# Designing a nanobody against PSF1

PSF1 is a subunit of GINS, a complex that forms part of the eukaryotic DNA replication helicase. Our target comes from a percomorph fish and may cover only one domain of the protein. The site is mostly helical, with hydrophobic side chains lying beside polar and acidic ones.

The target sequence: MFCEKAVELIRELHRMSDGQLPAFNEDGLRQVLQEMEALYEQNQSDVNEAKAAGRSELIPSIKLRHCCLLRNQRCITAYLYDRLLRIRALRWEYGSVLPANVRFHMNAEELQWFGQYKKSLACFMRSLGAGEGLDITQDMKPPKSLYIEVRCLKDHGEFEIDDGTVILLKKNSQHFLPRWKCEQLIRQGVLEHVVS

The starting nanobody, 123 residues long: QVQLQESGGGLVQAGGSLRLSCTASGRTDGLNAMGWFRQAPGKDREFVAAIHLFFGFTDNAGSVKGRFTISRDNAKNTVYLQMNSLKPEDTAVYYCAASPRFSTKTEESYAYWGQGTQVTVSS

Predicted complex (target, then binder):
Amino acid sequence: MFCEKAVELIRELHRMSDGQLPAFNEDGLRQVLQEMEALYEQNQSDVNEAKAAGRSELIPSIKLRHCCLLRNQRCITAYLYDRLLRIRALRWEYGSVLPANVRFHMNAEELQWFGQYKKSLACFMRSLGAGEGLDITQDMKPPKSLYIEVRCLKDHGEFEIDDGTVILLKKNSQHFLPRWKCEQLIRQGVLEHVVS
Amino acid sequence: QVQLQESGGGLVQAGGSLRLSCTASGRTDGLNAMGWFRQAPGKDREFVAAIHLFFGFTDNAGSVKGRFTISRDNAKNTVYLQMNSLKPEDTAVYYCAASPRFSTKTEESYAYWGQGTQVTVSS
Repeated sequence: MFCEKAVELIRELHRMSDGQLPAFNEDGLRQVLQEMEALYEQNQSDVNEAKAAGRSELIPSIKLRHCCLLRNQRCITAYLYDRLLRIRALRWEYGSVLPANVRFHMNAEELQWFGQYKKSLACFMRSLGAGEGLDITQDMKPPKSLYIEVRCLKDHGEFEIDDGTVILLKKNSQHFLPRWKCEQLIRQGVLEHVVS
Repeated sequence: QVQLQESGGGLVQAGGSLRLSCTASGRTDGLNAMGWFRQAPGKDREFVAAIHLFFGFTDNAGSVKGRFTISRDNAKNTVYLQMNSLKPEDTAVYYCAASPRFSTKTEESYAYWGQGTQVTVSS
């Protein structure tokens, strides 16, 4: 009976495969918090009665409710933390702009956290490579599989990359860009792959 | 290690409004809830409203539901109690409280308390 809603929150999350984010379950979380409030109130009442009236037979029930409180707290913490880990993984998979359906499933606090996370990550990445910056989110793989070095063959104008940063694609400029963003432009003759 | 500072109390006529604020300072990273309690002369301190700091969920006592709204500054560490349609029975000392626990309505769950601010509603 106790902790059933908290366990269901965890089960709901685990039914979704890794890399997916279900909608934030506000109603389920509220039910867990309501159960925790009731358990805490009953425990305070029983602790007070056990002290005042010397009723040691209440101690096993107090201990059981305390264990239920701890289990509920761990489940809530795990639910929230696993969601943040999934959001973090989605940043590394999709870049700084998450798909609209993912953002729709996030609550306001998760959106705020994500904003801070990507600012911190961008700041850290800019500090790497002797102050020139290094994008560590793209790869544990060779650059030729995900990022390629390209040269602009003609002026194309502004090109948006991670976190809203805009670069100017100017004739003869060179850039290190994601392959999937470059393929259409290479086919069109705007960019060429620089092979070292 | 958490200090709470209330402000915004005072005298107001019935039907009027006040906004209380409470700023938390010190080691606030372990807090899960902040709330307001009040104590009228000769009465026990009673729950008024609370907010869960990570989730943003709010709870109000039945006696103030629809009239009082608790909210939080986006910069965190400051909560507000908007009190509308004030009645003389709302006259009390209002205490800000903060808790490391998820329970919000039980006075004993709150580890940190402010000094209180007087709200007086005249008829």

Numbering is sequential along each chain, with no antibody scheme. The nanobody's CDR2 loop meets the hydrophobic patch around target Leu29, Leu33, Ile76 and Leu80, while CDR3 reaches across to target Glu37, Tyr40 and Gln44.

All structures and changes in binding here are computed, and none is measured. Substitutions are always in the nanobody, and each mutant is compared with the parent sequence, the best design up to that point.

## 1. What do Phe57Val and Phe102Met do together?

Phe57 in CDR2 rests on target Glu26, Leu29, Arg30 and Leu33, and Phe102 in CDR3 on Leu33, Met36, Gln73 and Ile76. The mutant ranks worse and has no reliable pose. Giving up both rings probably leaves hydrophobic surface uncovered, though neither substitution can be blamed individually.

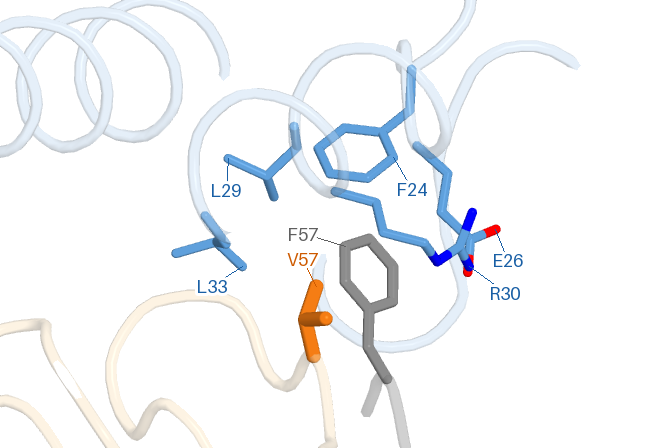
Phe57Val near target Glu26, Leu29, Arg30 and Leu33, with the old side chain gray, the new one orange and the target's residues blue. In every panel, a dashed line is a polar contact in that particular model; a bond that most other predictions lack is treated as absent in the text.

## 2. How does Phe57Tyr fare?

This keeps the ring lying against target Leu29 and Leu33 and adds a hydroxyl. The modelled interaction gets weaker, and the placement becomes uncertain. The spot may suit phenylalanine's particular size and nonpolar tip.

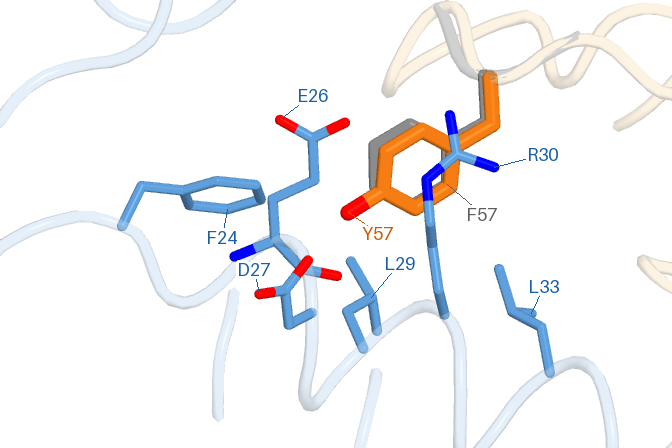
Phe57Tyr overlaid on the parent's pose, near target Glu26, Leu29, Arg30 and Leu33.

## 3. What happens with Thr104Tyr?

Thr104 in CDR3 makes a backbone hydrogen bond to target Glu37. The mutant scores below the parent sequence, with no dependable docking. Tyrosine has the same backbone atoms, but its bulk may push the loop out of position.

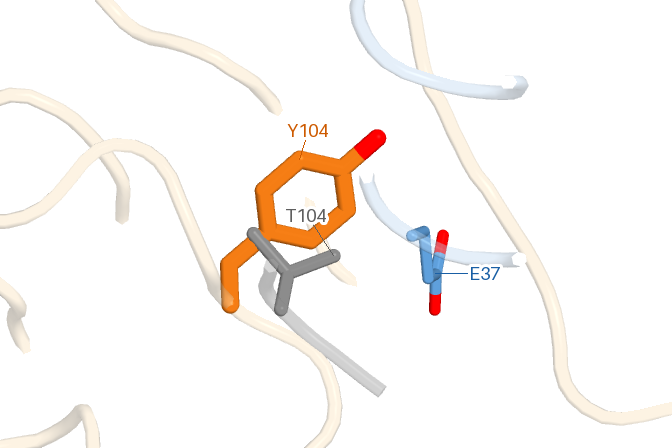
Thr104Tyr beside target Glu37.

## 4. What does Ser103Arg change?

Ser103 in CDR3 sits against target Tyr40, close to the acidic Glu37. With arginine there, the nanobody is expected to be a weaker binder. Its pose is unresolved, but a lack of room could outweigh any charge attraction.

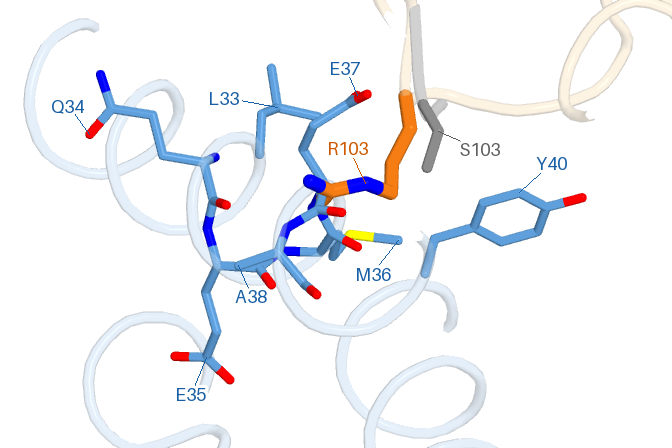
Ser103Arg overlaid on the parent's pose, near target Met36, Glu37 and Tyr40.

## 5. What comes of pairing Phe54Leu with Lys105Arg?

Phe54 in CDR2 touches target Leu80. Lys105 in CDR3 lies against Glu37 and hydrogen-bonds to it through the backbone. Both substitutions are conservative, yet the mutant ranks worse. No trustworthy pose emerges to show which one matters.

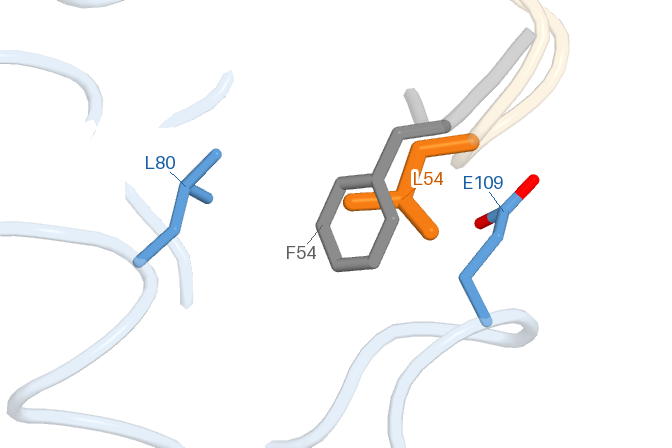
Phe54Leu overlaid on the parent's pose, near target Leu80 and Glu109.

## 6. How do Phe57Thr and Arg101Lys combine?

Phe57 covers target Leu29 and Leu33, while Arg101 in CDR3 leans on Tyr40. The modelled interaction weakens, leaving the binding geometry unclear. Threonine offers much less hydrophobic surface, and lysine lacks arginine's flat guanidinium group, so either could contribute.

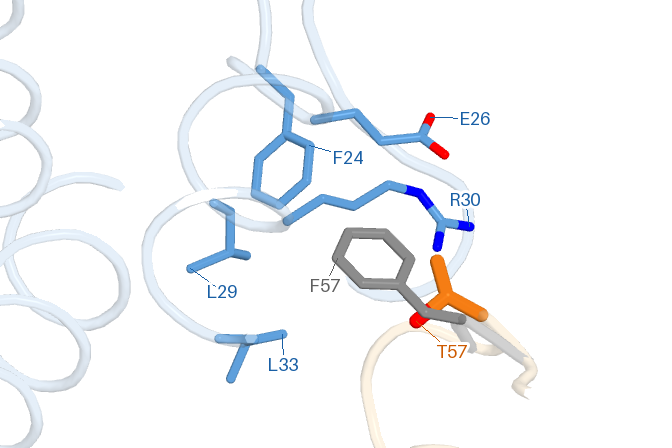
Phe57Thr overlaid on the parent's pose, near target Glu26, Leu29, Arg30 and Leu33.

## 7. What is the effect of Lys105Tyr?

Here an aromatic ring replaces the lysine lying along target Glu37. The mutant scores below its parent and cannot be placed with confidence. A slender, positive side chain plausibly suits the neighborhood of Glu37 and Glu41, although this lysine forms no steady salt bridge.

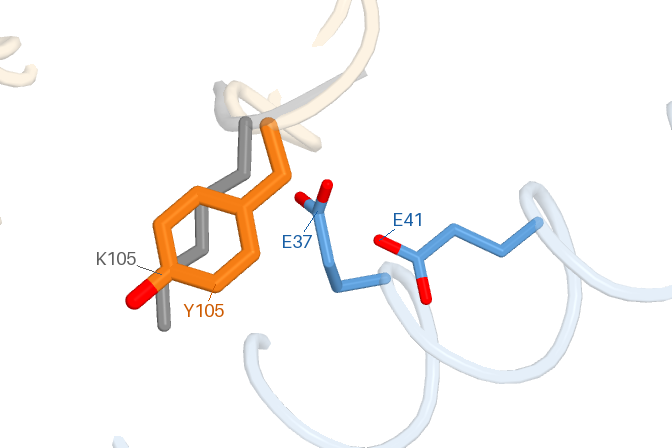
Lys105Tyr overlaid on the parent's pose, near target Glu37 and Glu41.

## 8. What follows from Phe55Ser with Lys105Gln?

Phe55 in CDR2 nestles among target Leu29, Leu33, Ile76 and Leu80, and Lys105 contacts Glu37. This mutant is expected to bind more weakly, and its orientation is in doubt. It loses both a hydrophobic side chain and a positive charge, and their effects cannot be separated.

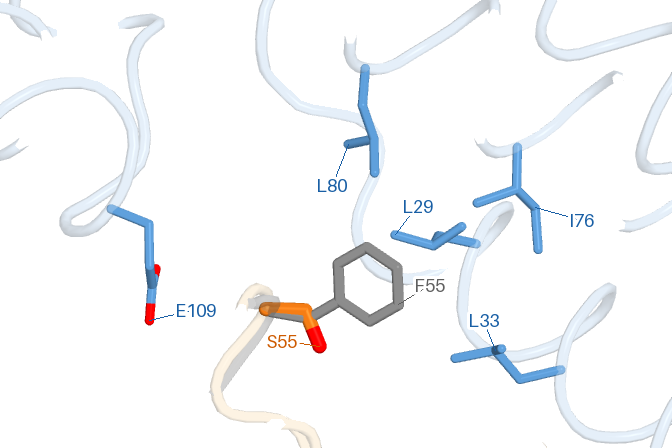
Phe55Ser overlaid on the parent's pose, near target Leu29, Leu33, Ile76 and Leu80.

## 9. What about Phe55Tyr?

The ring among the target's leucines and Ile76 now carries a hydroxyl. The mutant ranks worse, without a credible pose. Burying a polar group among these aliphatic side chains is probably costly.

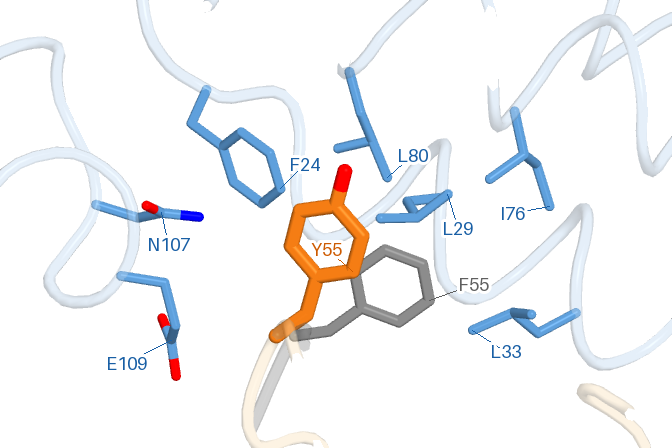
Phe55Tyr overlaid on the parent's pose, near target Leu29, Leu33, Ile76 and Leu80.

## 10. Where do Gly56Asp and Ser103Gln lead?

Gly56 in CDR2 only grazes target Glu109, and Ser103 meets Tyr40. The modelled interaction gets weaker, and no clear arrangement is found. Aspartate might repel Glu109 or strain the loop, while glutamine might crowd position 103, as suspected for arginine.

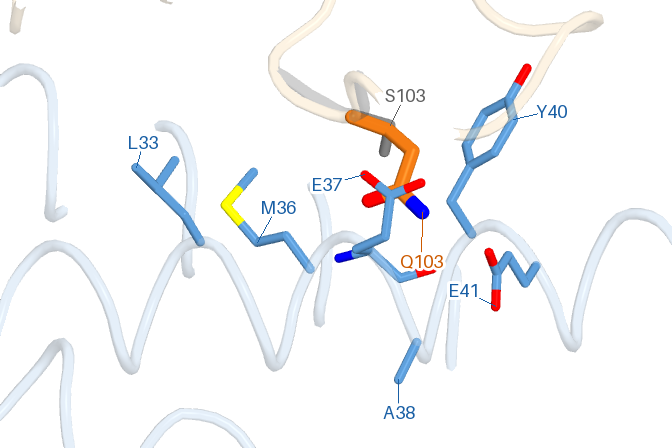
Ser103Gln overlaid on the parent's pose, near target Met36, Glu37 and Tyr40.

## 11. How does Glu108Arg play out?

This reverses the charge of a CDR3 residue touching target Gln44. The mutant scores below the parent sequence, and its docking is unreliable. The contacts offer no explanation, though arginine may simply be too long.

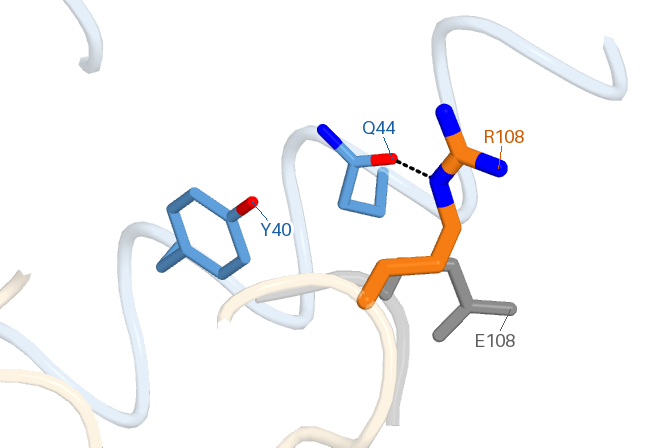
Glu108Arg near target Tyr40 and Gln44.

## 12. What does Phe102Asp do?

Phe102 fits among target Leu33, Met36, Gln73 and Ile76. The aspartate mutant is expected to be a weaker binder. It has no settled pose, but a short, charged side chain is likely a poor match for this largely nonpolar surface.

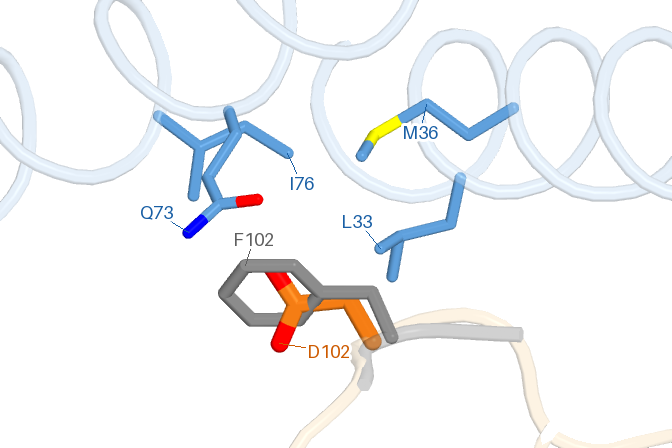
Phe102Asp overlaid on the parent's pose, near target Leu33, Met36, Gln73 and Ile76.

## 13. What happens with Ala33Ile?

The nanobody's Ala33, in CDR1, has no steady contact with the target. The mutant ranks better and becomes the parent sequence.

Ile33 makes no steady contact either, but the pose shifts. Nanobody Asp59 gains a salt bridge with target Arg30, Phe57 reaches Phe24, and Arg101 meets Glu37. Meanwhile Phe54 leaves target Leu80, Phe55 leaves Leu29, and Phe102 leaves Leu33. The benefit looks indirect, perhaps because the larger side chain braces the neighboring loops.

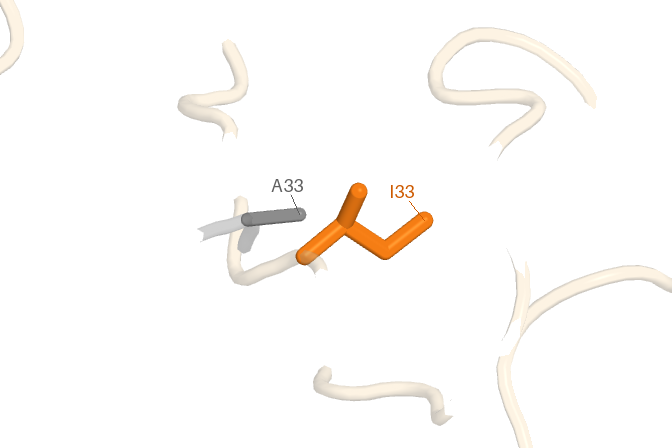
Ala33Ile, with no target residue near enough to be drawn.

## 14. How does His52Asn compare?

His52 in CDR2 rests against target Leu33. The mutant scores far below the new parent and yields no convincing pose. Asparagine can mimic some of histidine's hydrogen bonding, so the missing ring is a likely cause.

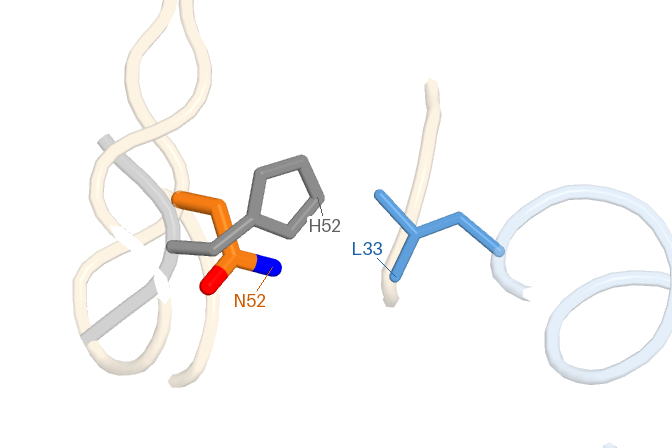
His52Asn beside target Leu33.

## 15. What is the result of Phe57Lys?

In the current parent, Phe57 contacts target Phe24, Glu26, Leu29 and Arg30. The modelled interaction gets much weaker, and the pose is uncertain. Lysine could in principle pair with Glu26, but it gives up the ring's broad packing face and brings a positive charge near Arg30.

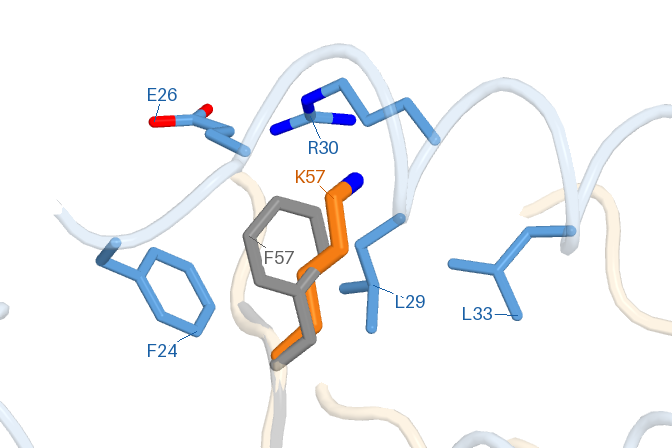
Phe57Lys overlaid on the parent's pose, near target Phe24, Glu26, Leu29 and Arg30.

## 16. What does Phe55Ile bring?

Phe55 now lies against target Leu33, Gln73, Ile76 and Leu80. The mutant is expected to be a stronger binder, so Ile55 joins Ile33 in the parent sequence.

The isoleucine touches target Leu29 and Ile76, a narrower footprint that may fit more snugly. Set beside the serine and tyrosine mutants, made from the starting design, this suggests that being nonpolar matters more here than being aromatic.

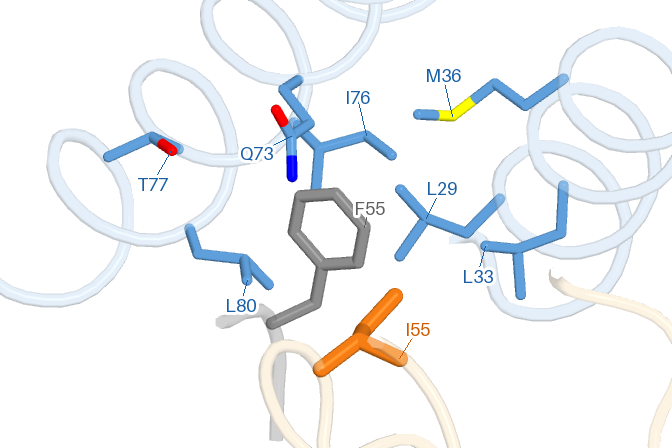
Phe55Ile among target Leu29, Leu33, Ile76 and Leu80.

## 17. How do His52Tyr and Glu108Ser fare together?

His52 touches target Leu33, while Glu108 by now has no steady partner. The mutant scores above the parent sequence, and both substitutions are kept.

Tyr52 keeps a ring against Leu33. Ser108 makes a backbone hydrogen bond with target Tyr40 and a hydrogen bond to Gln44, perhaps because a short side chain lets the loop come closer. The pose shifts too: Phe54 trades target Thr77 for Leu80, Ile55 picks up Phe24 as Phe57 releases it, and Phe102 gains Gln73. Nanobody Thr58 loses a backbone hydrogen bond to Arg30. Neither substitution is tested alone, so the credit belongs to the pair.

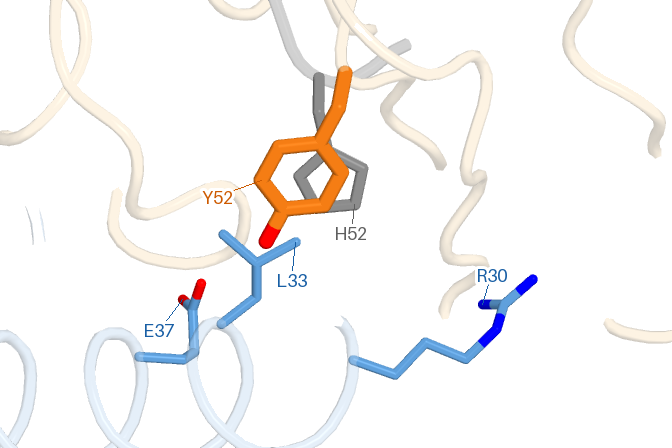
His52Tyr near target Arg30, Leu33 and Glu37.

## The resulting design

The best design carries Ala33Ile, His52Tyr, Phe55Ile and Glu108Ser. It ranks far better than the starting nanobody, and its interface is predicted with confidence.

Its sequence: QVQLQESGGGLVQAGGSLRLSCTASGRTDGLNIMGWFRQAPGKDREFVAAIYLFIGFTDNAGSVKGRFTISRDNAKNTVYLQMNSLKPEDTAVYYCAASPRFSTKTESSYAYWGQGTQVTVSS

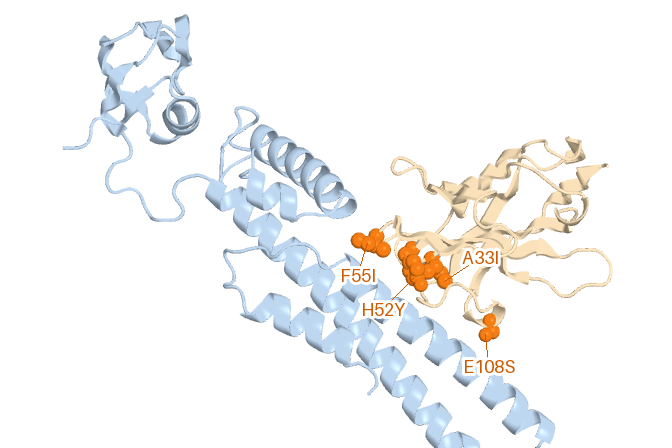
The whole final complex, with the target pale blue, the nanobody pale orange and the substituted side chains as orange spheres.

## What does PSF1 want from a binder?

The predictions favor hydrophobic cover for the target's nonpolar patch. Nanobody Phe57 spans target Glu26, Leu29, Arg30 and Leu33, and every mutant replacing it ranks worse. Phe102 covers Met36, Gln73 and Ile76, and Phe54 meets Ile76 and Leu80. Position 55 does best with isoleucine against Phe24 and Leu29, and position 52 appears to need a ring against Leu33.

Along target Glu37, Tyr40 and Gln44, they favor close hydrogen bonding from CDR3. Small polar residues suit positions 103, 104 and 108, with Ser103 bonding to the backbone of target Met36. Lys105 lies along Glu37, while Arg101, Thr106 and Ser109 rest on Tyr40. Outside the loops, framework Arg72 forms a salt bridge with target Glu109, though no mutant tests its value. Isoleucine at nanobody position 33 seems to help without steady contact of its own.

The predictions argue against charges at positions 57 and 102, added hydroxyls on the rings at 55 and 57, and asparagine at 52. They also disfavor arginine at 103 or 108 and tyrosine at 104 or 105, where CDR3 seems to depend on a close fit.